# Mutational analysis of a nanobody designed against a Polymorphobacter response regulator

Target response regulator (possibly a single domain): MENIVPNATTILVVDDEALIADMVCDALTDSGFEVVVANDGGEALSMIAMNPHIHALVTDINMGAGADGWHVARCAREACPCIPVVYTTGGAAHEWVRHGVNGSILVVKPFHVDRIVSALNQLLNGLPTTH

Starting nanobody: QVQLQESGGGLVQAGGSLRLSCAASGRIRRFYSVGWFRQAPGKEREFVAAILPLFDKTYDADSVKGRFAISRDNAKNTVYLQMNSLKPEDTAVYYCAATRRFGSPVDEDRYSYWGQGTQVTVSS

Modelled complex:
């Protein structure tokens, strides 16, 4: 029964601010991605553990209590070592140098959603190295 | 932006069958979960069934197991609820709901989009 298996790239979007998550998900949907949303780090970790079909992660860094975006991204890379990761942040740029997974992209809030789409396309179509 | 439209409700004799349809239109092509909920007069809305397309997995409430089956038509972006062996206690307004949010499919608080509902009345 293959009636629901998507050929499209599935993006996990993690953000505890519902309006921001919705805006990002709408832009990604318009660009042809399939999207699932988690509203905190715990939900994100559960989704990662359940669905091997996640092709990229877009995650806020600071999500209140529980797992933060740094932790979510590391767990995603343990499950899929090359998974593209885009972080969003209001102010953790210095920490990204220390804590961001290799080959990730950081997008600073406030952002136009086109920057998230562009970052994902860059990672999905390009090489994750220093090139 | 997203609209869910239920159809297929009506009046049916006990023991009969109905098939409800939920058609999704708008910008969102696929959902994490699509489900059916129902509300009888004077009662709280309750979970009936859901399908998780990414996992090809379905869930049914205990009260409808073996009698109701949820399914999806990929070509039409439509979800169906086949209801067999209907009983008077199945009388309710049936709502289609959908979400992109990860979470338990039985938790109505997870669902972002709701249809207007379709009446199912089962007479004895």
């Amino acid at each position: 029964m293959e009636n629901i298996v998507p050929n499209a790239t599935t993006i996990l979007v993690v953000d505890d601010e519902a309006l921001i998550a919705d805006m990002v998900c709408d832009a990604l949907t318009d660009s042809g991605f399939e999207v699932v949303v988690a509203n905190d780090g715990g939900e994100a970790l559960s989704m990662i553990a359940m669905n091997p079909h996640i092709h990229a992660l877009v995650t806020d860094i600071n999500m209140g209590a529980g797992a933060d975006g740094w932790h979510v991204a590391r767990c995603a890379r343990e499950a899929c070592p090359c998974i593209p990761v885009v972080y969003t942040t209001g102010g953790a740029a210095h920490e990204w140098v220390r804590h961001g997974v290799n080959g990730s992209i950081l997008v600073v809030k406030p952002f136009h959603v086109d920057r998230i789409v562009s970052a994902l396309n860059q990672l999905l179509n390009g090489l994750p190295t220093t090139h | 932006q997203v609209q869910l439209q239920e159809s297929g409700g009506g009046l049916v004799q006990a023991g009969g069958s109905l098939r409800l349809s939920c058609a999704a239109s708008g910008r969102i092509r696929r959902f994490y979960s699509v489900g059916w909920f129902r509300q009888a007069p004077g009662k709280e809305r309750e979970f009936v069934a859901a399908i998780l397309p990414l996992f090809d997995k379905t869930y049914d409430a205990d009260s409808v197991k073996g009698r109701f089956a949820i399914s999806r038509d990929n070509a039409k972006n439509t979800v169906y609820l086949q209801m067999n062996s209907l009983k008077p206690e199945d009388t309710a307004v049936y709502y289609c709901a959908a979400t992109r949010r990860f979470g338990s499919p039985v938790d109505e608080d997870r669902y972002s989009y709701w249809g207007q509902g379709t009446q199912v009345t089962v007479s004895s």

The site comprised target residues in helices (C25, T29, E43, S46, M47, M50), strands (T10, E34 to V37) and loops (N39, N51). In the starting nanobody, CDR3 residues R100 and F102 formed backbone hydrogen bonds with target V37, while CDR1 and CDR2 added side-chain contacts nearby.

All structures and binding outcomes were computed predictions, not measurements. Numbering is sequential along each chain. Mutations always refer to the nanobody, and each mutant was compared with its parent, the best design up to that point.

## 1. F55L/R110K

F55 in CDR2 rested against target M50 and N51, and R110 in CDR3 formed a salt bridge with target E43. After F55L/R110K, the predicted affinity was higher, and this mutant became the parent. L55 and K110 kept the same partners. The smaller side chains may have fitted better while preserving hydrophobicity and charge, but neither mutation could be credited alone.

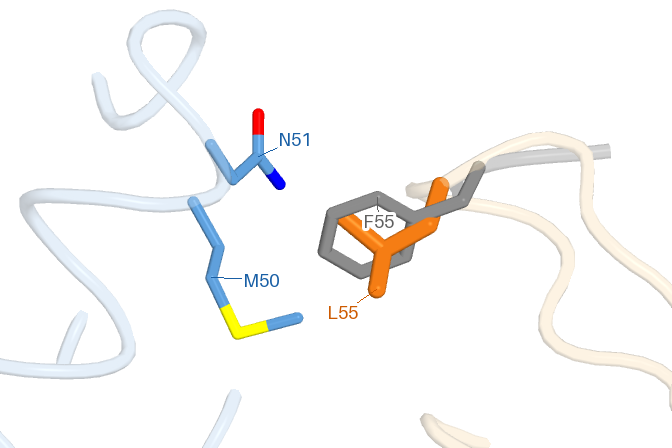
F55L beside target M50 and N51, with the old side chain in gray, the new one in orange and target residues in blue. The close-ups each come from a single predicted structure, whose polar contacts are dashed; the text goes by what most predictions agree on, which may be fewer bonds.

## 2. R29S/L54I/R100Y

R29 had no persistent contact, and L54 touched target T10. R100 formed salt bridges with target D22 and D26, lay against C25 and bonded to the V37 backbone. These mutations pushed predicted binding sharply downward, and the parent was kept. No reliable complex was obtained. Removing two positive charges near an acidic target may have contributed, although the responsible change could not be identified.

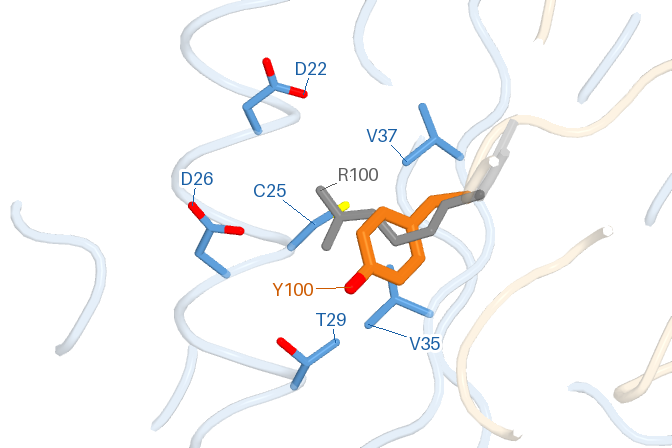
R100Y with target D22, C25, D26, T29, V35 and V37.

## 3. D56K/K110Y

D56 made no lasting contact, whereas K110 paired with target E43. The net result was much poorer predicted binding, so the parent stood. The mutant could not be placed on the target with confidence. Tyrosine cannot form the salt bridge to E43, a plausible cause, but the charge reversal at position 56 may also have mattered.

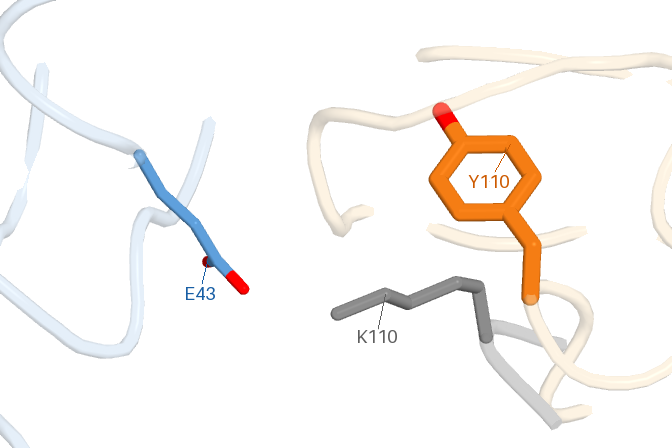
K110Y beside target E43.

## 4. Y32F/D56E

Y32 in CDR1 lay against target V36 and M47, and D56 had no regular partner. Y32F/D56E gave a better predicted binder, which became the parent. F32 retained both contacts, and E56 gained none. Losing the hydroxyl probably suited the nonpolar valine and methionine surface, although an indirect contribution from E56 could not be excluded.

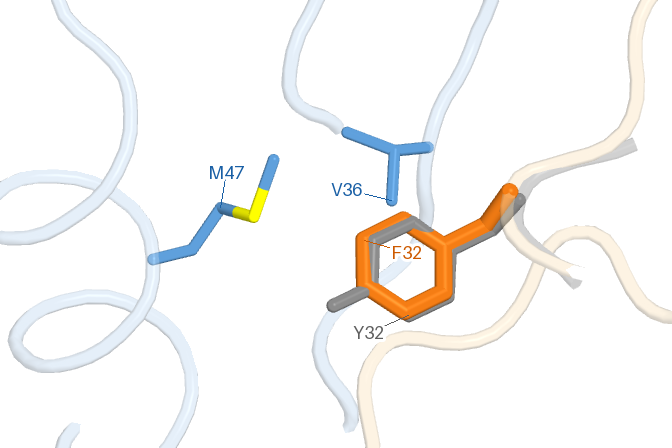
Y32F with target V36 and M47.

## 5. L54Y/L55N/R101S

L54 touched target T10, L55 contacted target M50 and N51, and R101 was hydrogen-bonded to target N39. This combination greatly worsened modelled binding and was discarded. No dependable binding mode emerged. Polar asparagine may have been a poor partner for methionine, serine too short to reach N39, or tyrosine too bulky at position 54.

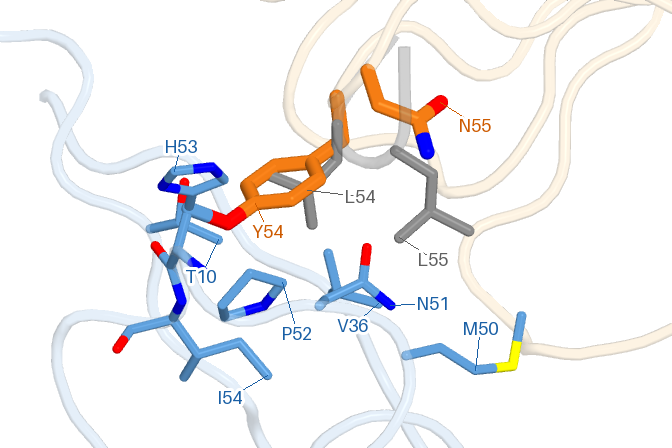
L54Y/L55N among target residues including T10, V36, M50 and N51.

## 6. R27Y/F32Y/L54F

R27 engaged target D30 through a salt bridge, packing and a hydrogen bond to its backbone. F32 covered target V36 and M47, and L54 met target T10. Our calculations indicated that the mutations strongly disfavored complex formation, and the parent was retained. Y27 now lay against target T29, Y32 kept the same neighbors, and F54 reached V36 as well as T10. The lost D30 interactions and the restored hydroxyl at position 32 were both plausible costs, and the larger side chain at 54 did not rescue the mutant.

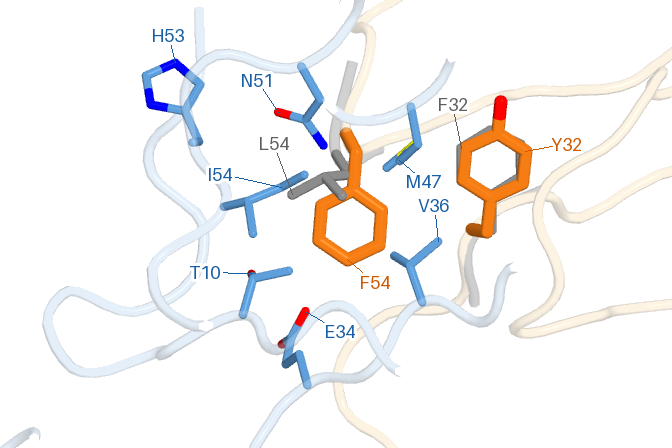
F32Y/L54F among target residues including T10, E34, V36 and M47.

## 7. R29S/R100Y

R29 grazed target E34. R100 contacted target C25 and V35, formed a salt bridge with D26, and hydrogen-bonded to T29 and the V37 backbone. After R29S/R100Y, the computed affinity was far lower, leaving the parent in place. The bound arrangement was uncertain. As in mutant 2, both arginines were removed together, so their contributions remained unresolved.

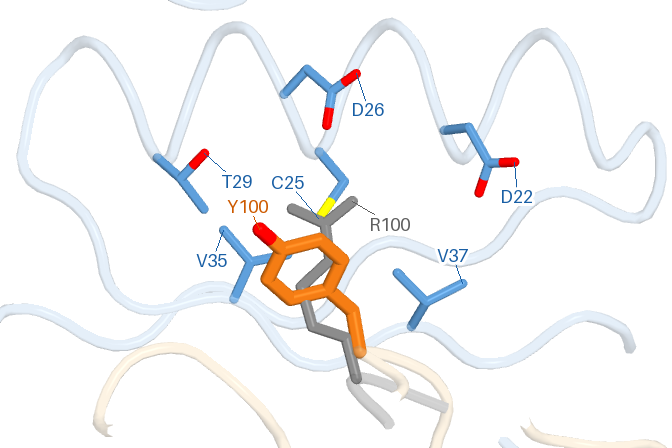
R100Y near target C25, D26, T29, V35 and V37.

## 8. R29S/K57R

R29 made only a glancing contact with target E34, and K57 had no consistent partner. The pair drove predicted binding steeply downward and was not adopted. No trustworthy complex resulted. R29S was now common to three unfavorable mutants, here alongside a conservative change, suggesting that R29 mattered through its charge or the shape of CDR1. Its marginal contact did not explain so large a loss.

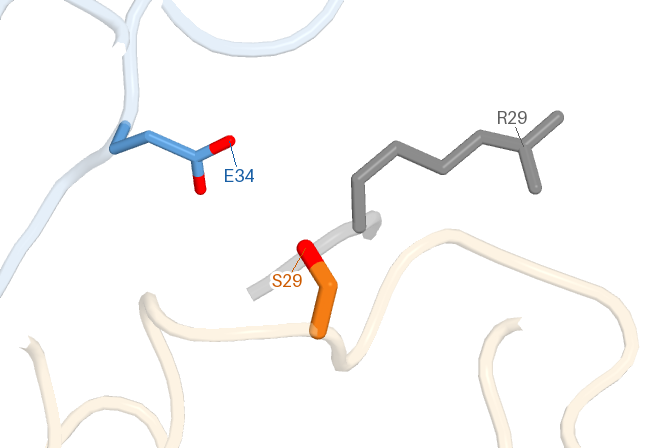
R29S, superimposed on the parent's pose, beside target E34.

## 9. L54T/R100F/F102Q

L54 touched target T10, and R100 engaged target C25, D26, T29, V35 and V37. F102 sat among target E43, S46, M47 and M50 while bonding to the V37 backbone. The outcome was much poorer computed binding, and the parent was kept. The mutant had no well-defined position on the target. Exchanging the F102 ring for a polar amide probably removed useful packing against the helix, though the other mutations may have added to the loss.

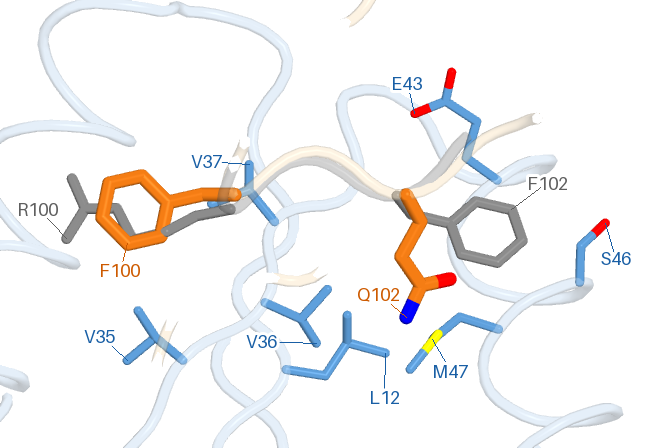
R100F/F102Q, superimposed on the parent's pose, with target V35, V37, E43, S46 and M47.

## 10. F32L/R100P

F32 lay on target V36 and M47, and R100 combined its side-chain contacts with a backbone bond to target V37. F32L/R100P yielded a far worse predicted binder and was dropped. Its contacts could not be assigned reliably. Proline lacks an amide hydrogen and restricts the backbone, so it may have disrupted pairing with the target strand. Leucine may also have covered the nonpolar patch less fully.

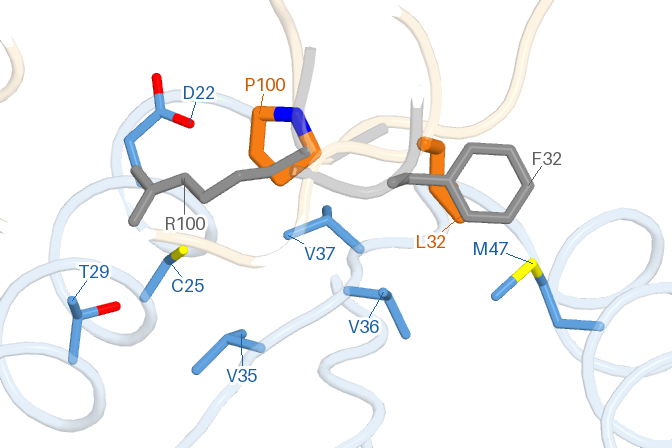
F32L/R100P with target C25, T29, V36, V37 and M47.

## 11. F32M/R101N/F102Y

F32 contacted target V36 and M47, R101 bonded to target N39, and F102 rested on the target helix from E43 to M50. These substitutions severely worsened expected binding, so the parent remained. No credible complex was found. The hydroxyl of Y102 may have been hard to accommodate, but the lost ring at 32 and the shorter side chain at 101 were equally possible causes.

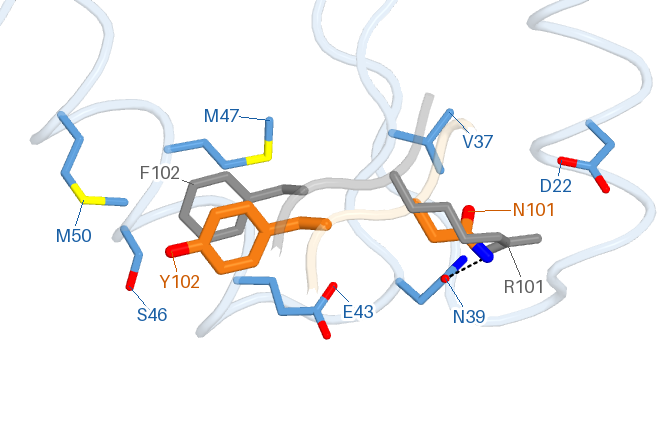
R101N/F102Y with target V37, N39, E43, S46, M47 and M50.

## 12. P53V/K110R

P53 in CDR2 had no stable target contact, and K110 formed the salt bridge with target E43. Calculations indicated that P53V/K110R strongly disfavored association, and it was set aside. The binding mode was unresolved. Because arginine at 110 had reached E43 in the starting design, a change in CDR2 shape on losing the proline may have contributed.

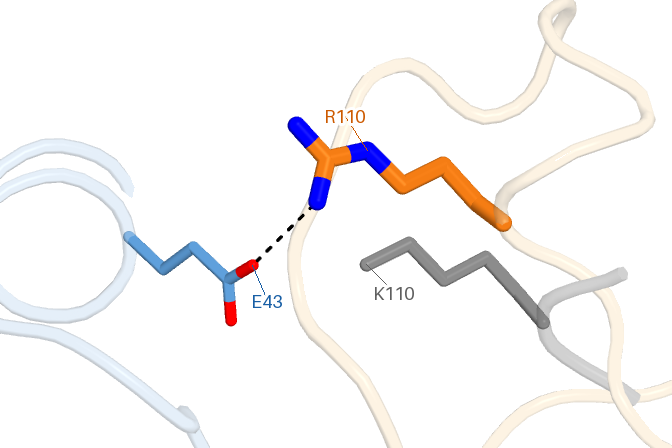
K110R beside target E43.

## 13. K57I/K110R

K57 lacked a regular partner, while K110 paired with target E43. After K57I/K110R, the predicted affinity was much lower, and the parent was unchanged. R110 preserved the salt bridge and I57 made no sustained contact, so the contacts did not explain the result. Together with mutants 1 and 12, it suggested a preference for lysine at 110, although none isolated that change.

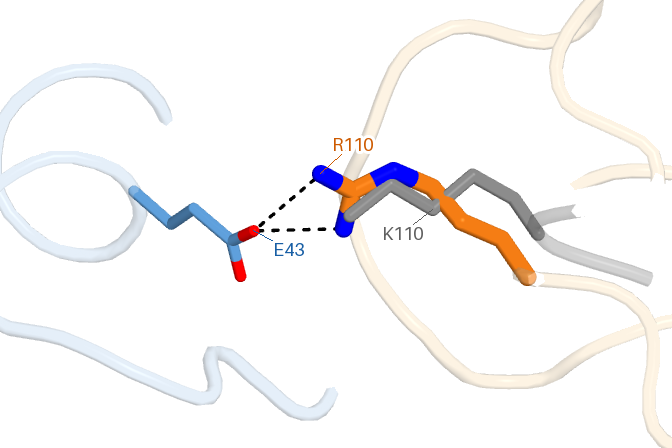
K110R and target residue E43.

## 14. L54M/R100S/F102L

L54 met target T10, R100 reached target C25, D26, T29 and V35, and F102 covered target E43, S46, M47 and M50. The mutations pushed modelled binding far downward and were not carried forward.

The nanobody shifted, although the backbone bonds to target V37 survived. M54 moved onto target V36, S100 bonded to the V35 backbone, and L102 contacted target V36 to A38, E43 and M47 but not S46 or M50. R29 gained contacts with target T29, R101 exchanged its N39 bond for packing against V37, and L55 lost target N51. Backbone pairing was apparently insufficient to hold the original orientation with these smaller CDR3 side chains.

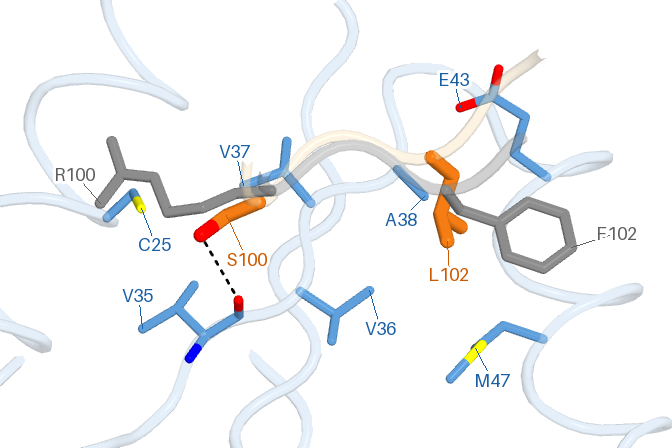
R100S/F102L with target C25, V35 to A38, E43 and M47.

## 15. I28E/L54I/R100Y

I28 brushed target T29, and L54 touched target T10. R100 held its salt bridge with target D26 and its contacts with C25, T29, V35 and V37. The net result was improved predicted binding, and this mutant became the parent.

Y100 lay against target C25 and T29 and kept the V37 backbone bond. E28 had no persistent contact, I54 lightly touched target T10, E34, V36, M47 and N51, and L55 gained target M47. Aromatic packing may have compensated for the lost salt bridge, but no mutation was isolated. L54I and R100Y had also appeared in mutant 2, which cast further suspicion on R29S, although the backgrounds differed.

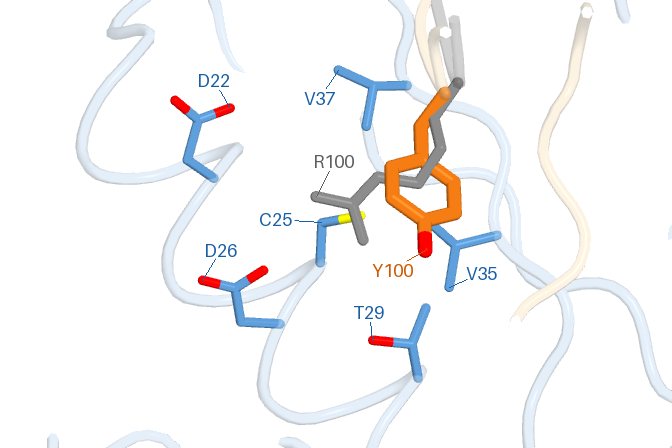
R100Y among target D22, C25, D26, T29, V35 and V37.

## 16. Y100R/R101K

Y100 rested on target C25 and T29 and bonded to the V37 backbone, while R101 bonded to target N39. Y100R/R101K produced a much worse predicted binder, and the parent was retained. R100 regained the D26 salt bridge and R27 also contacted target D26, but K101 only skimmed V37 and N39, and L55 lost target M47 and M50. The recovered charge pair seemingly did not offset the lost hydrogen bond and hydrophobic packing.

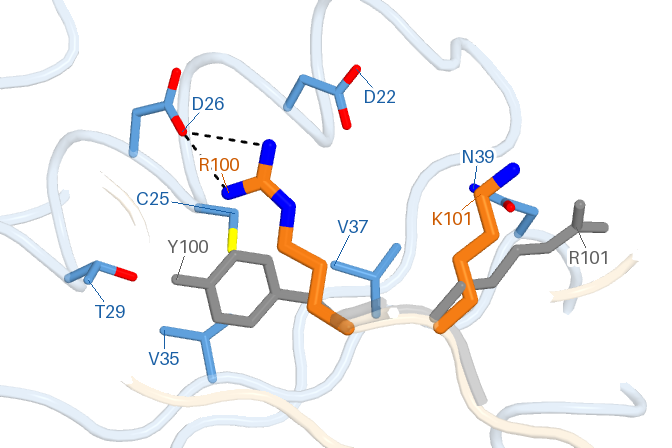
Y100R/R101K with target C25, D26, T29, V37 and N39.

## Final design and preferences of the site

Mutant 15 was the best design overall, carrying I28E/Y32F/L54I/F55L/D56E/R100Y/R110K. Its predicted binding was far better than that of the starting nanobody, and its interface was modelled with confidence.

Final sequence: QVQLQESGGGLVQAGGSLRLSCAASGRERRFFSVGWFRQAPGKEREFVAAILPILEKTYDADSVKGRFAISRDNAKNTVYLQMNSLKPEDTAVYYCAATYRFGSPVDEDKYSYWGQGTQVTVSS

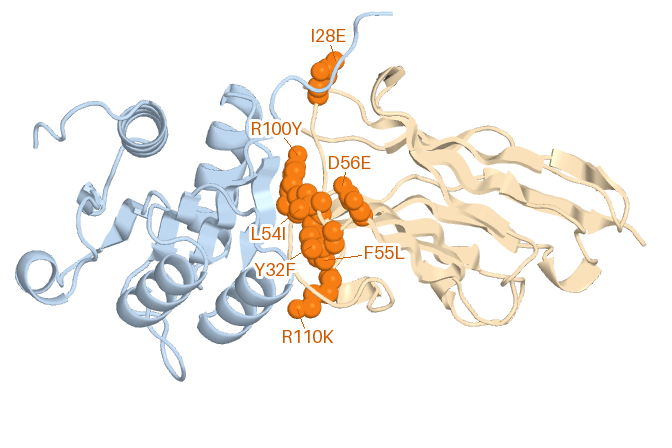
The final complex, with the target in pale blue, the nanobody in pale orange and side chains that differ from the start as orange spheres.

The predictions favored a CDR3 that paired its backbone with target V37 at positions 100 and 102 and placed large side chains on the flanking helices. Tyrosine at 100 suited target C25 and T29, although arginine was also accommodated, and phenylalanine at 102 suited the surface from E43 to M50. Nonpolar F32 and L55 completed the coverage of target V36, M47 and M50. Around this core, the favored polar pairs were nanobody R30 with target E34, R101 with target N39, and K110 with target E43.

The predictions argued against proline or serine at 100, polar groups at 32 and 55, aromatic residues at 54, and replacement of R101, F102 or K110. They also counselled keeping R27, and even R29, P53 and K57, which made little direct contact. Because every mutant combined several mutations, each of these preferences remained an inference.